Designing a minibinder against YjcQ

The target is the YjcQ protein from Burkholderiales, possibly a single domain of it.

Target sequence: MKRDWDLIRQQLTDIEEDRDVFVDIPKSPRWLDGETEAQYQEKIREYFATSNRICGHVELLAEAGYIEGIKIIRDSTGECHWAITTPRLTMTGHDLLDTMRSNSVWTAVKDIAKKKGIDLTFEVIKQLTGLALKQVVGS

Starting binder sequence: SKELKEELVALAEKLAELMPDNEPAQSLAEVVKKGVKDDKLSEKELKQLMSNVRSIVRPYYSDEAYETGEKMMDVMDKLLA

Co-folded model of the target and the binder:
């Protein structure tokens, strides 16, 4: 799974503001009367794609030490489950969010990275934030 | 109210009974019982419990488990009102 830095930014923001990071995960599709197997399997693929993307990023943030108080549990069927206790950003989670907090600065960071052909990492984001801030403030 | 909190406990225990092989459902029932006993179901805790219930019943297990989860959501919505 490739890191989606826009999703990471959204998840860190949601946790800081006590919002549910899992709100967009739907309930498991059911096979409805009149559906073909192909129609049902497409619904299942979309369900897992959404669930795995959201839960996978929350899991990465927890493993990296950016967040606490959320556990991702994977069962043998491929289902991701979550358990929320005391969700919060860690100090390093706050530091990461601070580098991408402004919409205009964050958009500029992405634009600079795209123009230079650079993949985003935390270190790259920190460096590009300084350049992006000069561009936004200088406008 | 006290009645809504008792109903929430009963529903959480029912969900755990319906899903005996589901550890999150077992843990949820214990958290709800302790939260009611200790009077520690703030707005924040209720919203977290609602998300945890969604996680448990999001995969289809049975119609009764799904309906129990929906009833729990309704009770917690009333507690938040």
């Amino acid at each position: 799974m490739k890191r989606d830095w826009d999703l990471i930014r959204q998840q860190l923001t949601d946790i800081e503001e006590d919002r549910d990071v899992f709100v967009d995960i739907p309930k498991s599709p059911r096979w409805l009367d009149g559906e073909t197997e192909a129609q049902y399997q497409e619904k299942i693929r979309e369900y897992f794609a959404t669930s795995n993307r959201i839960c996978g990023h929350v899991e990465l943030l927890a493993e990296a030490g950016y967040i606490e108080g959320i556990k991702i549990i994977r069962d043998s069927t491929g289902e991701c489950h979550w358990a929320i206790t005391t969700p919060r950003l860690t100090m390093t989670g706050h530091d990461l969010l601070d580098t991408m907090r402004s919409n205009s600065v964050w958009t500029a960071v992405k634009d600079i990275a795209k123009k230079k052909g650079i993949d985003l990492t935390f270190e790259v984001i920190k460096q590009l934030t300084g350049l992006a801030l000069k561009q936004v403030v200088g406008s | 109210s006290k009645e809504l909190k008792e109903e929430l406990v009963a529903l959480a225990e029912k969900l755990a009974e319906l899903m005996p092989d589901n550890e999150p459902a077992q843990s949820l029932a214990e958290v709800v019982k302790k939260g009611v006993k200790d009077d520690k179901l703030s707005e924040k805790e209720l919203k977290q419990l609602m998300s945890n219930v969604r996680s448990i019943v999001r995969p289809y297990y049975s119609d009764e488990a799904y309906e129990t989860g929906e009833k729990m959501m309704d009770v917690m919505d009333k507690l938040l009102a």

Every structure and outcome described here comes from computation, so each is a prediction that no experiment has checked.

Step 1. Give me a call on the binder replacements R54D and P59L: keep, cut, or indifferent? Result: Cut; predicted binding worsens greatly. On the binder's third helix, R54 forms a salt bridge with target D20, hydrogen-bonds to the backbone of F22 and lies against W82. P59, in the following loop, rests on target E79 and H81. The variant cannot be placed reliably. Aspartate would plausibly be repelled by D20, though the leucine may share the blame. The parent sequence, meaning the best design so far, is unchanged.

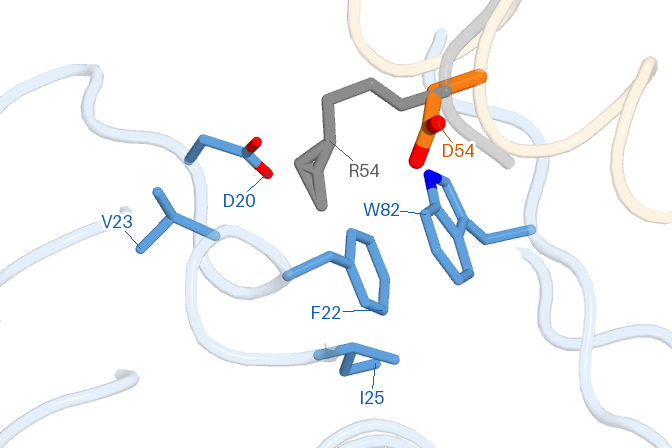
R54D is shown near target D20, F22 and W82, with the old side chain gray, the new one orange and target residues blue. In every panel, a dashed line is a polar contact in that particular model; the description keeps to bonds found in a majority of the models.

Step 2. Give a verdict on P59D: is predicted binding tighter, looser, or the same? Result: About the same, so the parent sequence stays. Aspartate hydrogen-bonds to target S28 and H81, but it sits near the like charges of D75 and E79. Meanwhile, binder R58 loses its contacts with target P26, K27 and S28. The gains and costs may roughly cancel.

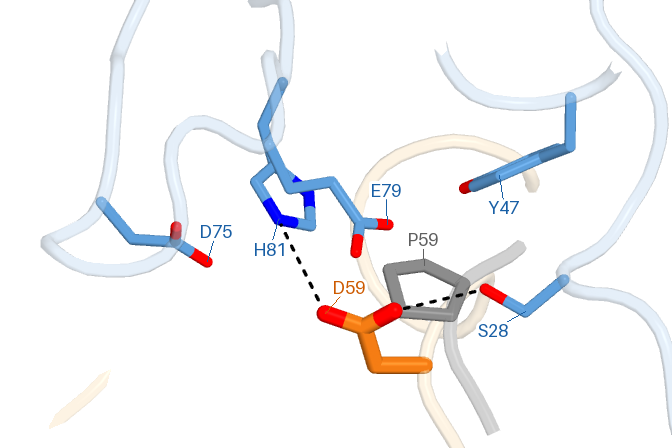
P59D is shown with target S28, D75, E79 and H81.

Step 3. Is the variant with S27E and R58K predicted to bind less or more avidly than the parent sequence? Result: More avidly, and both replacements carry forward. Binder position 27, on the second helix, makes no lasting target contact either way. R58, on the third, touches target I25 through S28, Y47, E79, C80 and W82. Lysine keeps the Y47 hydrogen bond and E79 salt bridge, lies against E79 and H81, and gives up the rest. Binder P59 shifts toward target S28 and R30. The slimmer cation may fit better, but the contacts do not clearly explain the gain, and neither replacement is tested alone.

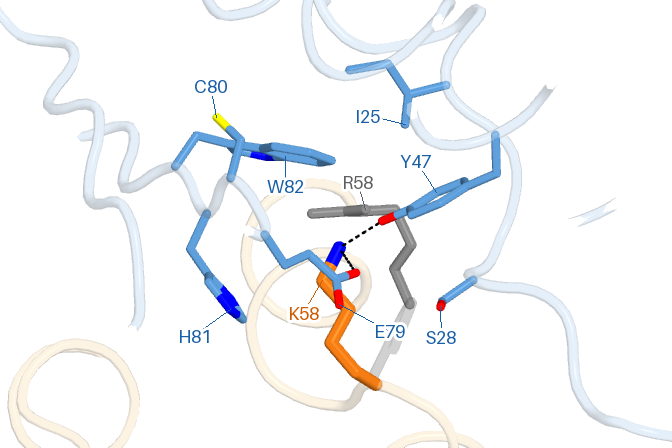
R58K is shown with target Y47, E79, H81 and W82.

Step 4. Make a call on N52D with D63E: keep, cut, or indifferent? Result: Cut; modelled binding worsens sharply. N52, on the binder's third helix, touches target I84 and hydrogen-bonds to its backbone, while D63, on the fourth, pairs with target R30. The variant adopts a different pose, in which D52 pairs with R30 and E63 has no consistent partner. Asparagine can donate a side-chain hydrogen bond and aspartate cannot, which may help explain the move.

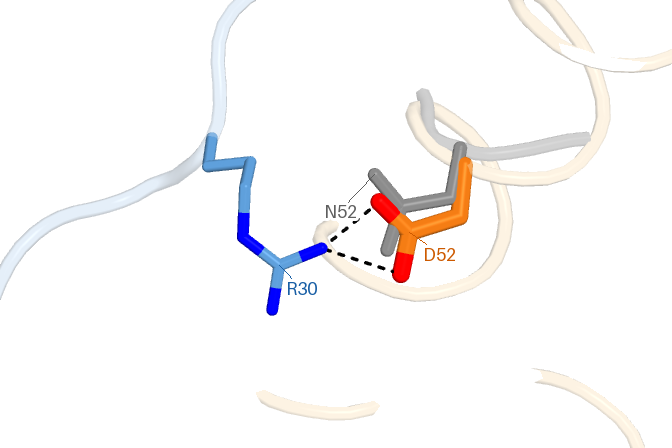
N52D is shown with target R30, with the old binder laid onto the new pose.

Step 5. What is your verdict on R54Q with S55K: tighter, looser, or the same in the model? Result: Much looser in the model, with no trustworthy pose. In the parent sequence, R54 pairs with target D20 and hydrogen-bonds to the backbone of F22 and I25. Its neighbor S55 nestles against target W82, hydrogen-bonding to that residue's backbone and, through its own backbone, to H81. Glutamine removes the charge and lysine probably crowds a tight space; either could account for the loss.

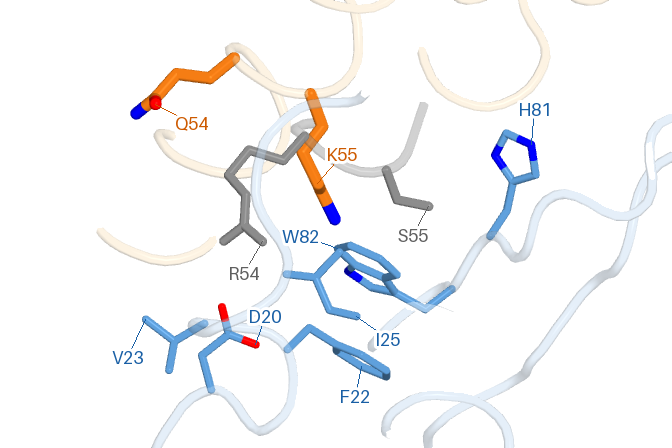
R54Q and S55K are shown with target D20, F22, H81 and W82, with the variant laid onto the earlier pose.

Step 6. Would you expect P24A to bind less or more avidly than the parent sequence? Result: About equally avidly, by prediction, and it is not adopted. P24, on the binder's second helix, only grazes target I73, and alanine grazes I73 and H81. Binder E23 gains a salt bridge with target K71 and contact with I73, without evident benefit. This looks like a tolerant edge of the interface.

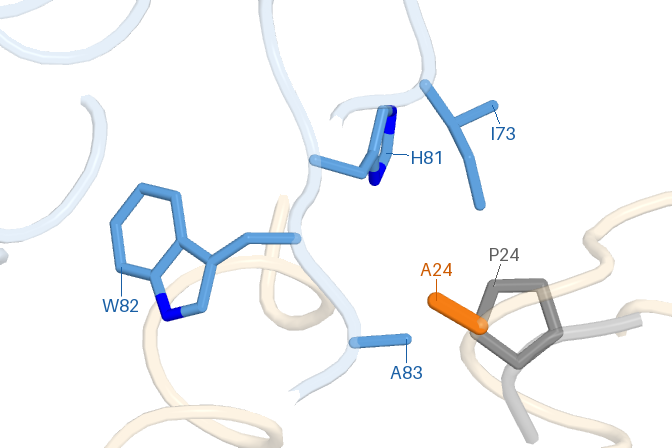
P24A is shown with target I73, H81 and A83.

Step 7. Call S55A with K71E: keep, cut, or indifferent? Result: Cut; computed binding falls steeply. No dependable complex emerges. Alanine lacks the hydroxyl that lets S55 hydrogen-bond to the backbone of target W82. Binder K71, on the fourth helix, has no regular target contact, but reversing its charge could affect the binder itself, so the causes cannot be separated.

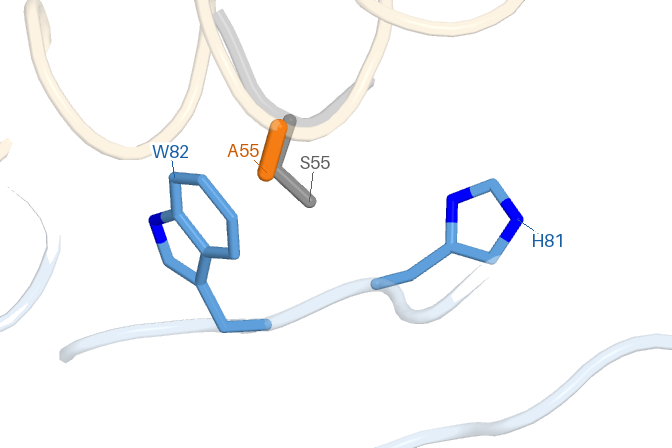
S55A is shown with target H81 and W82.

Step 8. Give a verdict on P24R with E70L: is predicted binding tighter, looser, or the same? Result: Essentially the same, and neither is kept. Arginine reaches target A83, where proline only brushed I73. On the binder's fourth helix, leucine replaces the E70 salt bridge to target K27 with simple contact. Binder Q48 also gains a hydrogen bond to the backbone of target T85. The K27 bridge seems dispensable, unless these gains mask its loss.

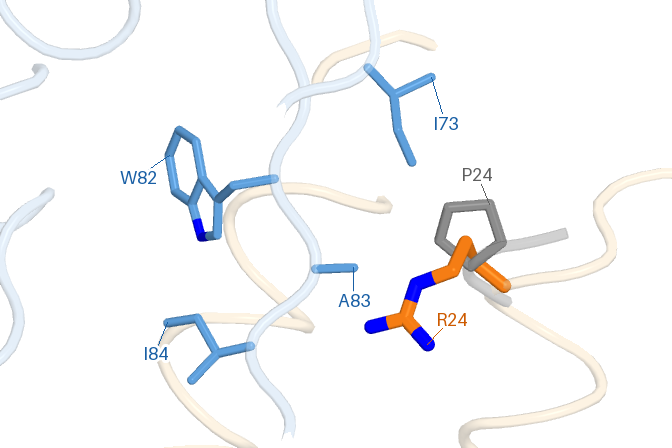
P24R is shown with target I73 and A83.

Step 9. Is the variant with S51I and E70Y predicted to bind less or more avidly than the parent sequence? Result: Less avidly, so both are dropped. S51, on the binder's third helix, hydrogen-bonds to target D20 and W82. Isoleucine presses against D20, W82 and I84 but retains only the backbone hydrogen bond to W82. Y70 merely skims target K27, and binder S55 loses its bond to H81. Since losing the K27 bridge is tolerated in step 8, the likelier cause is a greasy branch replacing a hydroxyl beside D20.

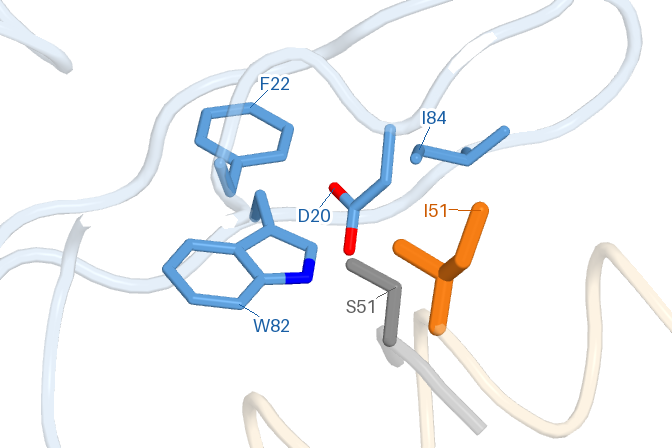
S51I is shown with target D20, W82 and I84.

Step 10. What is your call on R54S: keep, cut, or indifferent? Result: Cut; predicted binding worsens. Serine hardly reaches target W82 and loses both the D20 salt bridge and the hydrogen bonds to the F22 and I25 backbone. Binder D63 also parts from target R30, and new contacts from binder E23, S55 and Y61 do not compensate. This lone replacement suggests that arginine's reach and charge matter here.

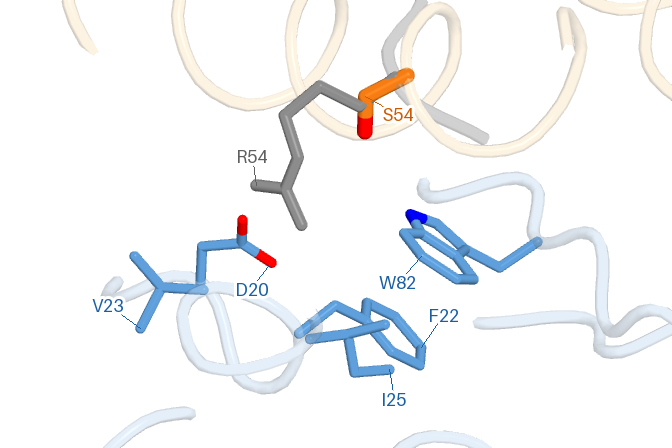
R54S is shown with target D20, F22, I25 and W82.

Step 11. Judge L4K with S55A: tighter, looser, or the same in the model? Result: Far looser in the model, which cannot settle on a pose. Binder L4, on the first helix, has no persistent target contact, though a lysine there might disturb the fold. Alanine again removes the hydroxyl that bonds to the backbone of target W82. Its recurrence from step 7 casts suspicion on S55A without isolating it.

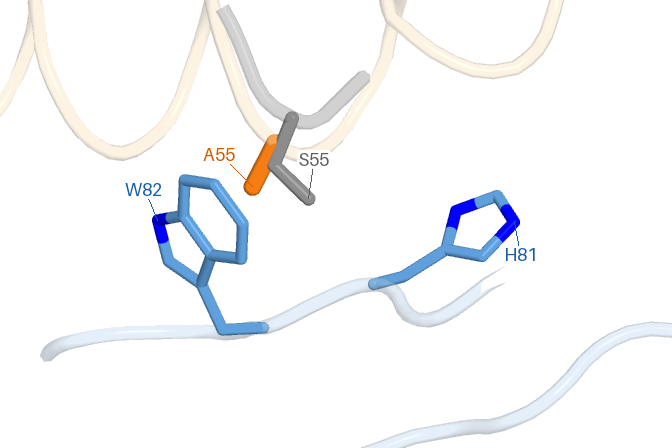
S55A is shown beside target H81 and W82.

Step 12. Should S55Y with Y66W be expected to bind less or more avidly than the parent sequence? Result: Much less avidly, by prediction, and the variant has no credible placement. Y66, on the binder's fourth helix, makes only glancing contact with target K27 and R30, whereas S55 sits close against the strand bearing H81 and W82. Tyrosine has a hydroxyl, but its ring probably cannot fit where serine does. The tryptophan may also contribute.

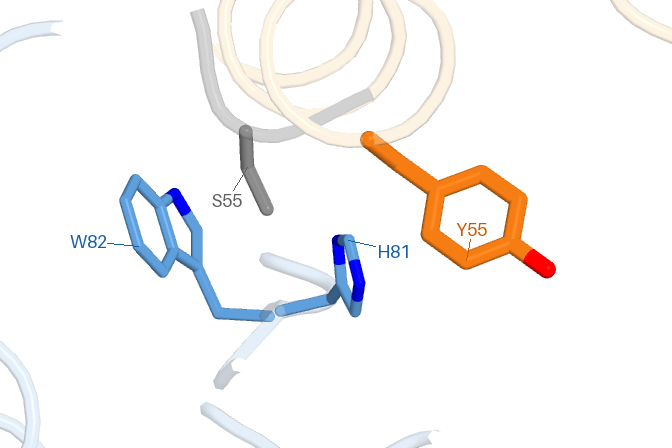
S55Y is shown with target H81 and W82.

Step 13. Give me a call on K44H: keep, cut, or indifferent? Result: Cut; computed binding weakens. K44, on the binder's third helix, forms a salt bridge with target D18. Histidine still touches D18 but forms no bridge, while binder Q48 trades contact with target P87 for a hydrogen bond to the T85 backbone. A shorter, mostly neutral side chain appears to be a poorer partner for this acid.

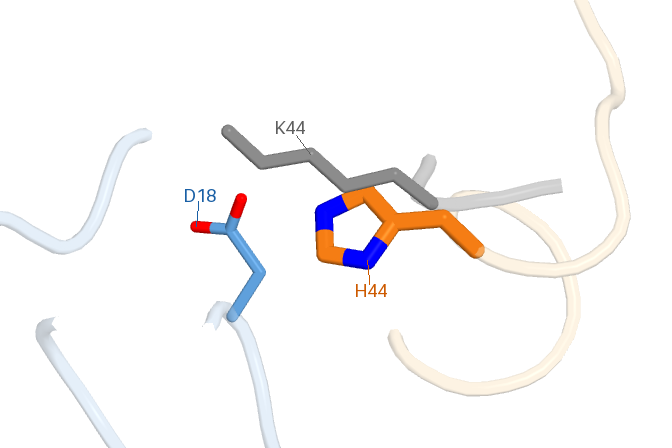
K44H is shown with target D18.

Step 14. Give a verdict on P59D in the current parent sequence: is predicted binding tighter, looser, or the same? Result: Tighter, and it joins the parent sequence. Proline here rests on target S28 and R30. Aspartate instead lies against E79 and H81 and hydrogen-bonds to H81, despite the nearby negative charges of D75 and E79. Binder K58 gains a backbone hydrogen bond with target S28 and contact with W82, and binder Y60 meets target R30, although the D63 bridge to R30 disappears. In step 2, the same replacement costs R58 its S28 bond, so its value may depend on the neighbor at 58.

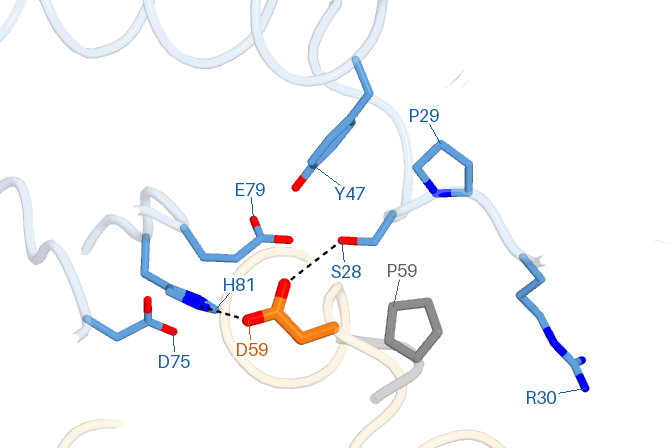
P59D is shown with target S28, R30, D75, E79 and H81.

Step 15. Is L79M predicted to bind less or more avidly than the parent sequence? Result: About equally avidly, so leucine stays. Binder position 79 lies on the fourth helix, and neither side chain engages the target. Exchanging similar hydrophobic residues away from the interface would be expected to change little.

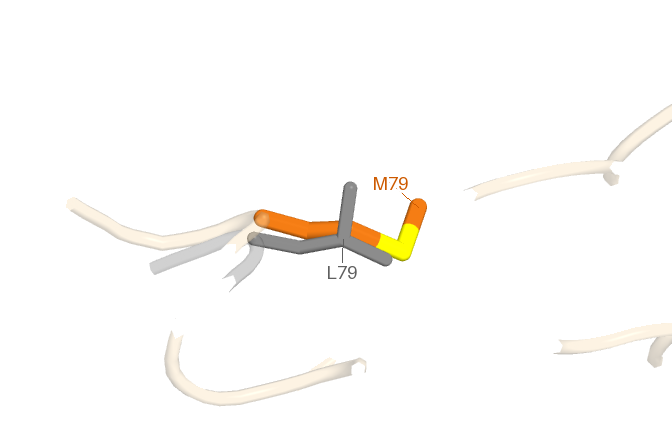
L79M is shown with no target residue close enough to draw.

Step 16. Make a call on R54E with Y60E: keep, cut, or indifferent? Result: Cut; modelled binding worsens greatly. E54 loses arginine's contacts with target D20, F22, I25 and W82 and only brushes K27. In the binder's loop, E60 exchanges tyrosine's contact with target R30 for a backbone hydrogen bond. An acid facing D20 is the likelier problem, consistent with steps 1 and 10, though Y60E may add to it.

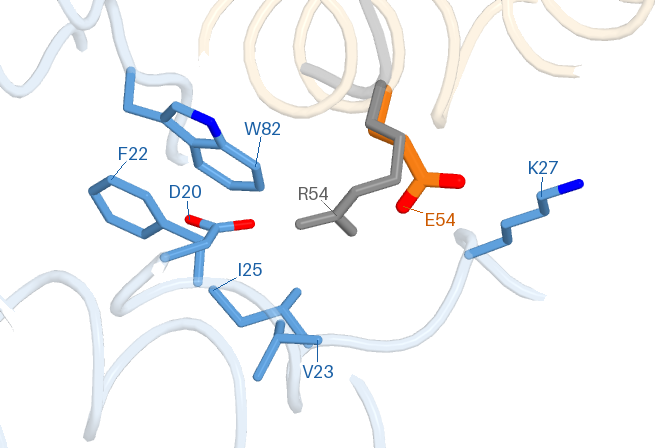
R54E is shown with target D20, F22, I25, K27 and W82.

Step 17. What is your verdict on G35A with Q48I: tighter, looser, or the same in the model? Result: Tighter in the model, and both carry forward. On the binder's third helix, isoleucine meets the same target residues as glutamine, I84 and P87, and its nonpolar surface probably suits them better. Position 35 stays clear of the target, but alanine may steady the second helix. Either replacement could be responsible.

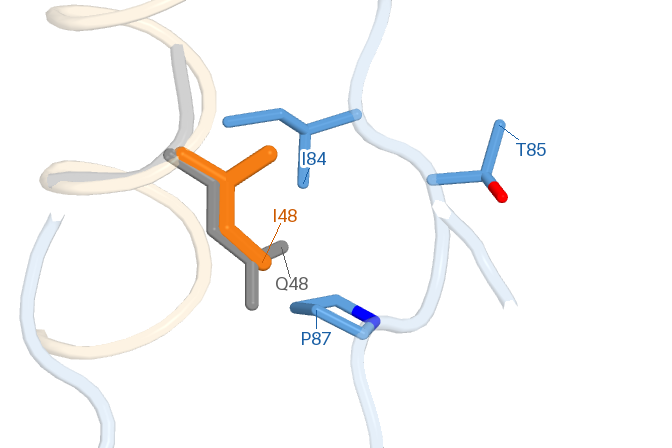
Q48I is shown with target I84, T85 and P87.

Step 18. Would you expect N52K with Y60F to bind less or more avidly than the parent sequence? Result: Far less avidly, by prediction, with no convincing pose. Phenylalanine preserves the ring of Y60, which lies against target R30, and removes only its hydroxyl. Lysine is the more drastic change, replacing the compact amide that hydrogen-bonds to the backbone of target I84. Together with step 4, this hints that asparagine matters, although neither step isolates it.

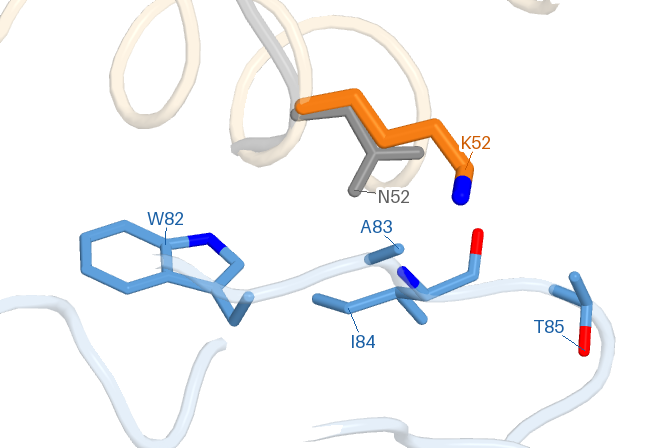
N52K is shown with target W82, A83, I84 and T85, with the variant laid onto the earlier pose.

Step 19. Call S55A on its own: keep, cut, or indifferent? Result: Cut; predicted binding worsens. Alanine keeps the backbone hydrogen bond to target H81 and still touches W82, but the bond to the W82 backbone is gone. This points to the hydroxyl as the useful feature. The loss is milder than in steps 7 and 11, where the accompanying replacements or the earlier parent sequence may deepen it.

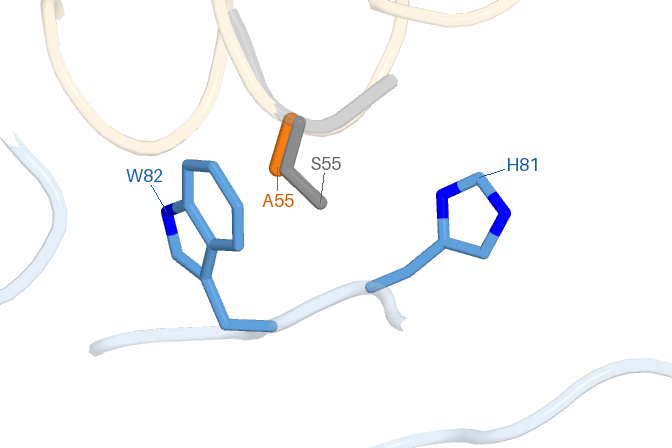
S55A is shown next to target H81 and W82.

The best design comes from step 17 and carries S27E, G35A, Q48I, R58K and P59D. It has a confidently modelled interface and is predicted to bind far better than the starting binder.

Final binder sequence: SKELKEELVALAEKLAELMPDNEPAQELAEVVKKAVKDDKLSEKELKILMSNVRSIVKDYYSDEAYETGEKMMDVMDKLLA

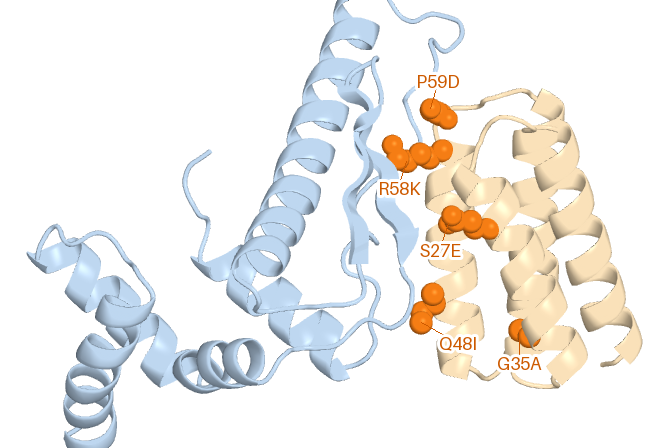
The whole final complex is shown with the target pale blue, the binder pale orange and the side chains that differ from the start as orange spheres.

The predictions favor a binder that lays its third helix along the target strand from H81 to I84. They favor positive side chains facing the target's acids: K44 for D18, R54 for D20 and K58 for E79. Compact polar residues suit the middle, with S51 bonding to target D20 and W82, N52 to the I84 backbone and S55 to the W82 backbone. Nonpolar I48 appears to suit target I84 and P87. Aspartate at 59 helps in the design that already carries E27 and K58, while binder Y60 and Y66 lie against target R30 and K27, respectively.

The clearest things to avoid, each predicted to weaken binding on its own, are histidine at binder position 44, serine at 54 and alanine at 55. Paired replacements also argue, less directly, against acids or glutamine at 54, bulk at 51 or 55, and charge at 52.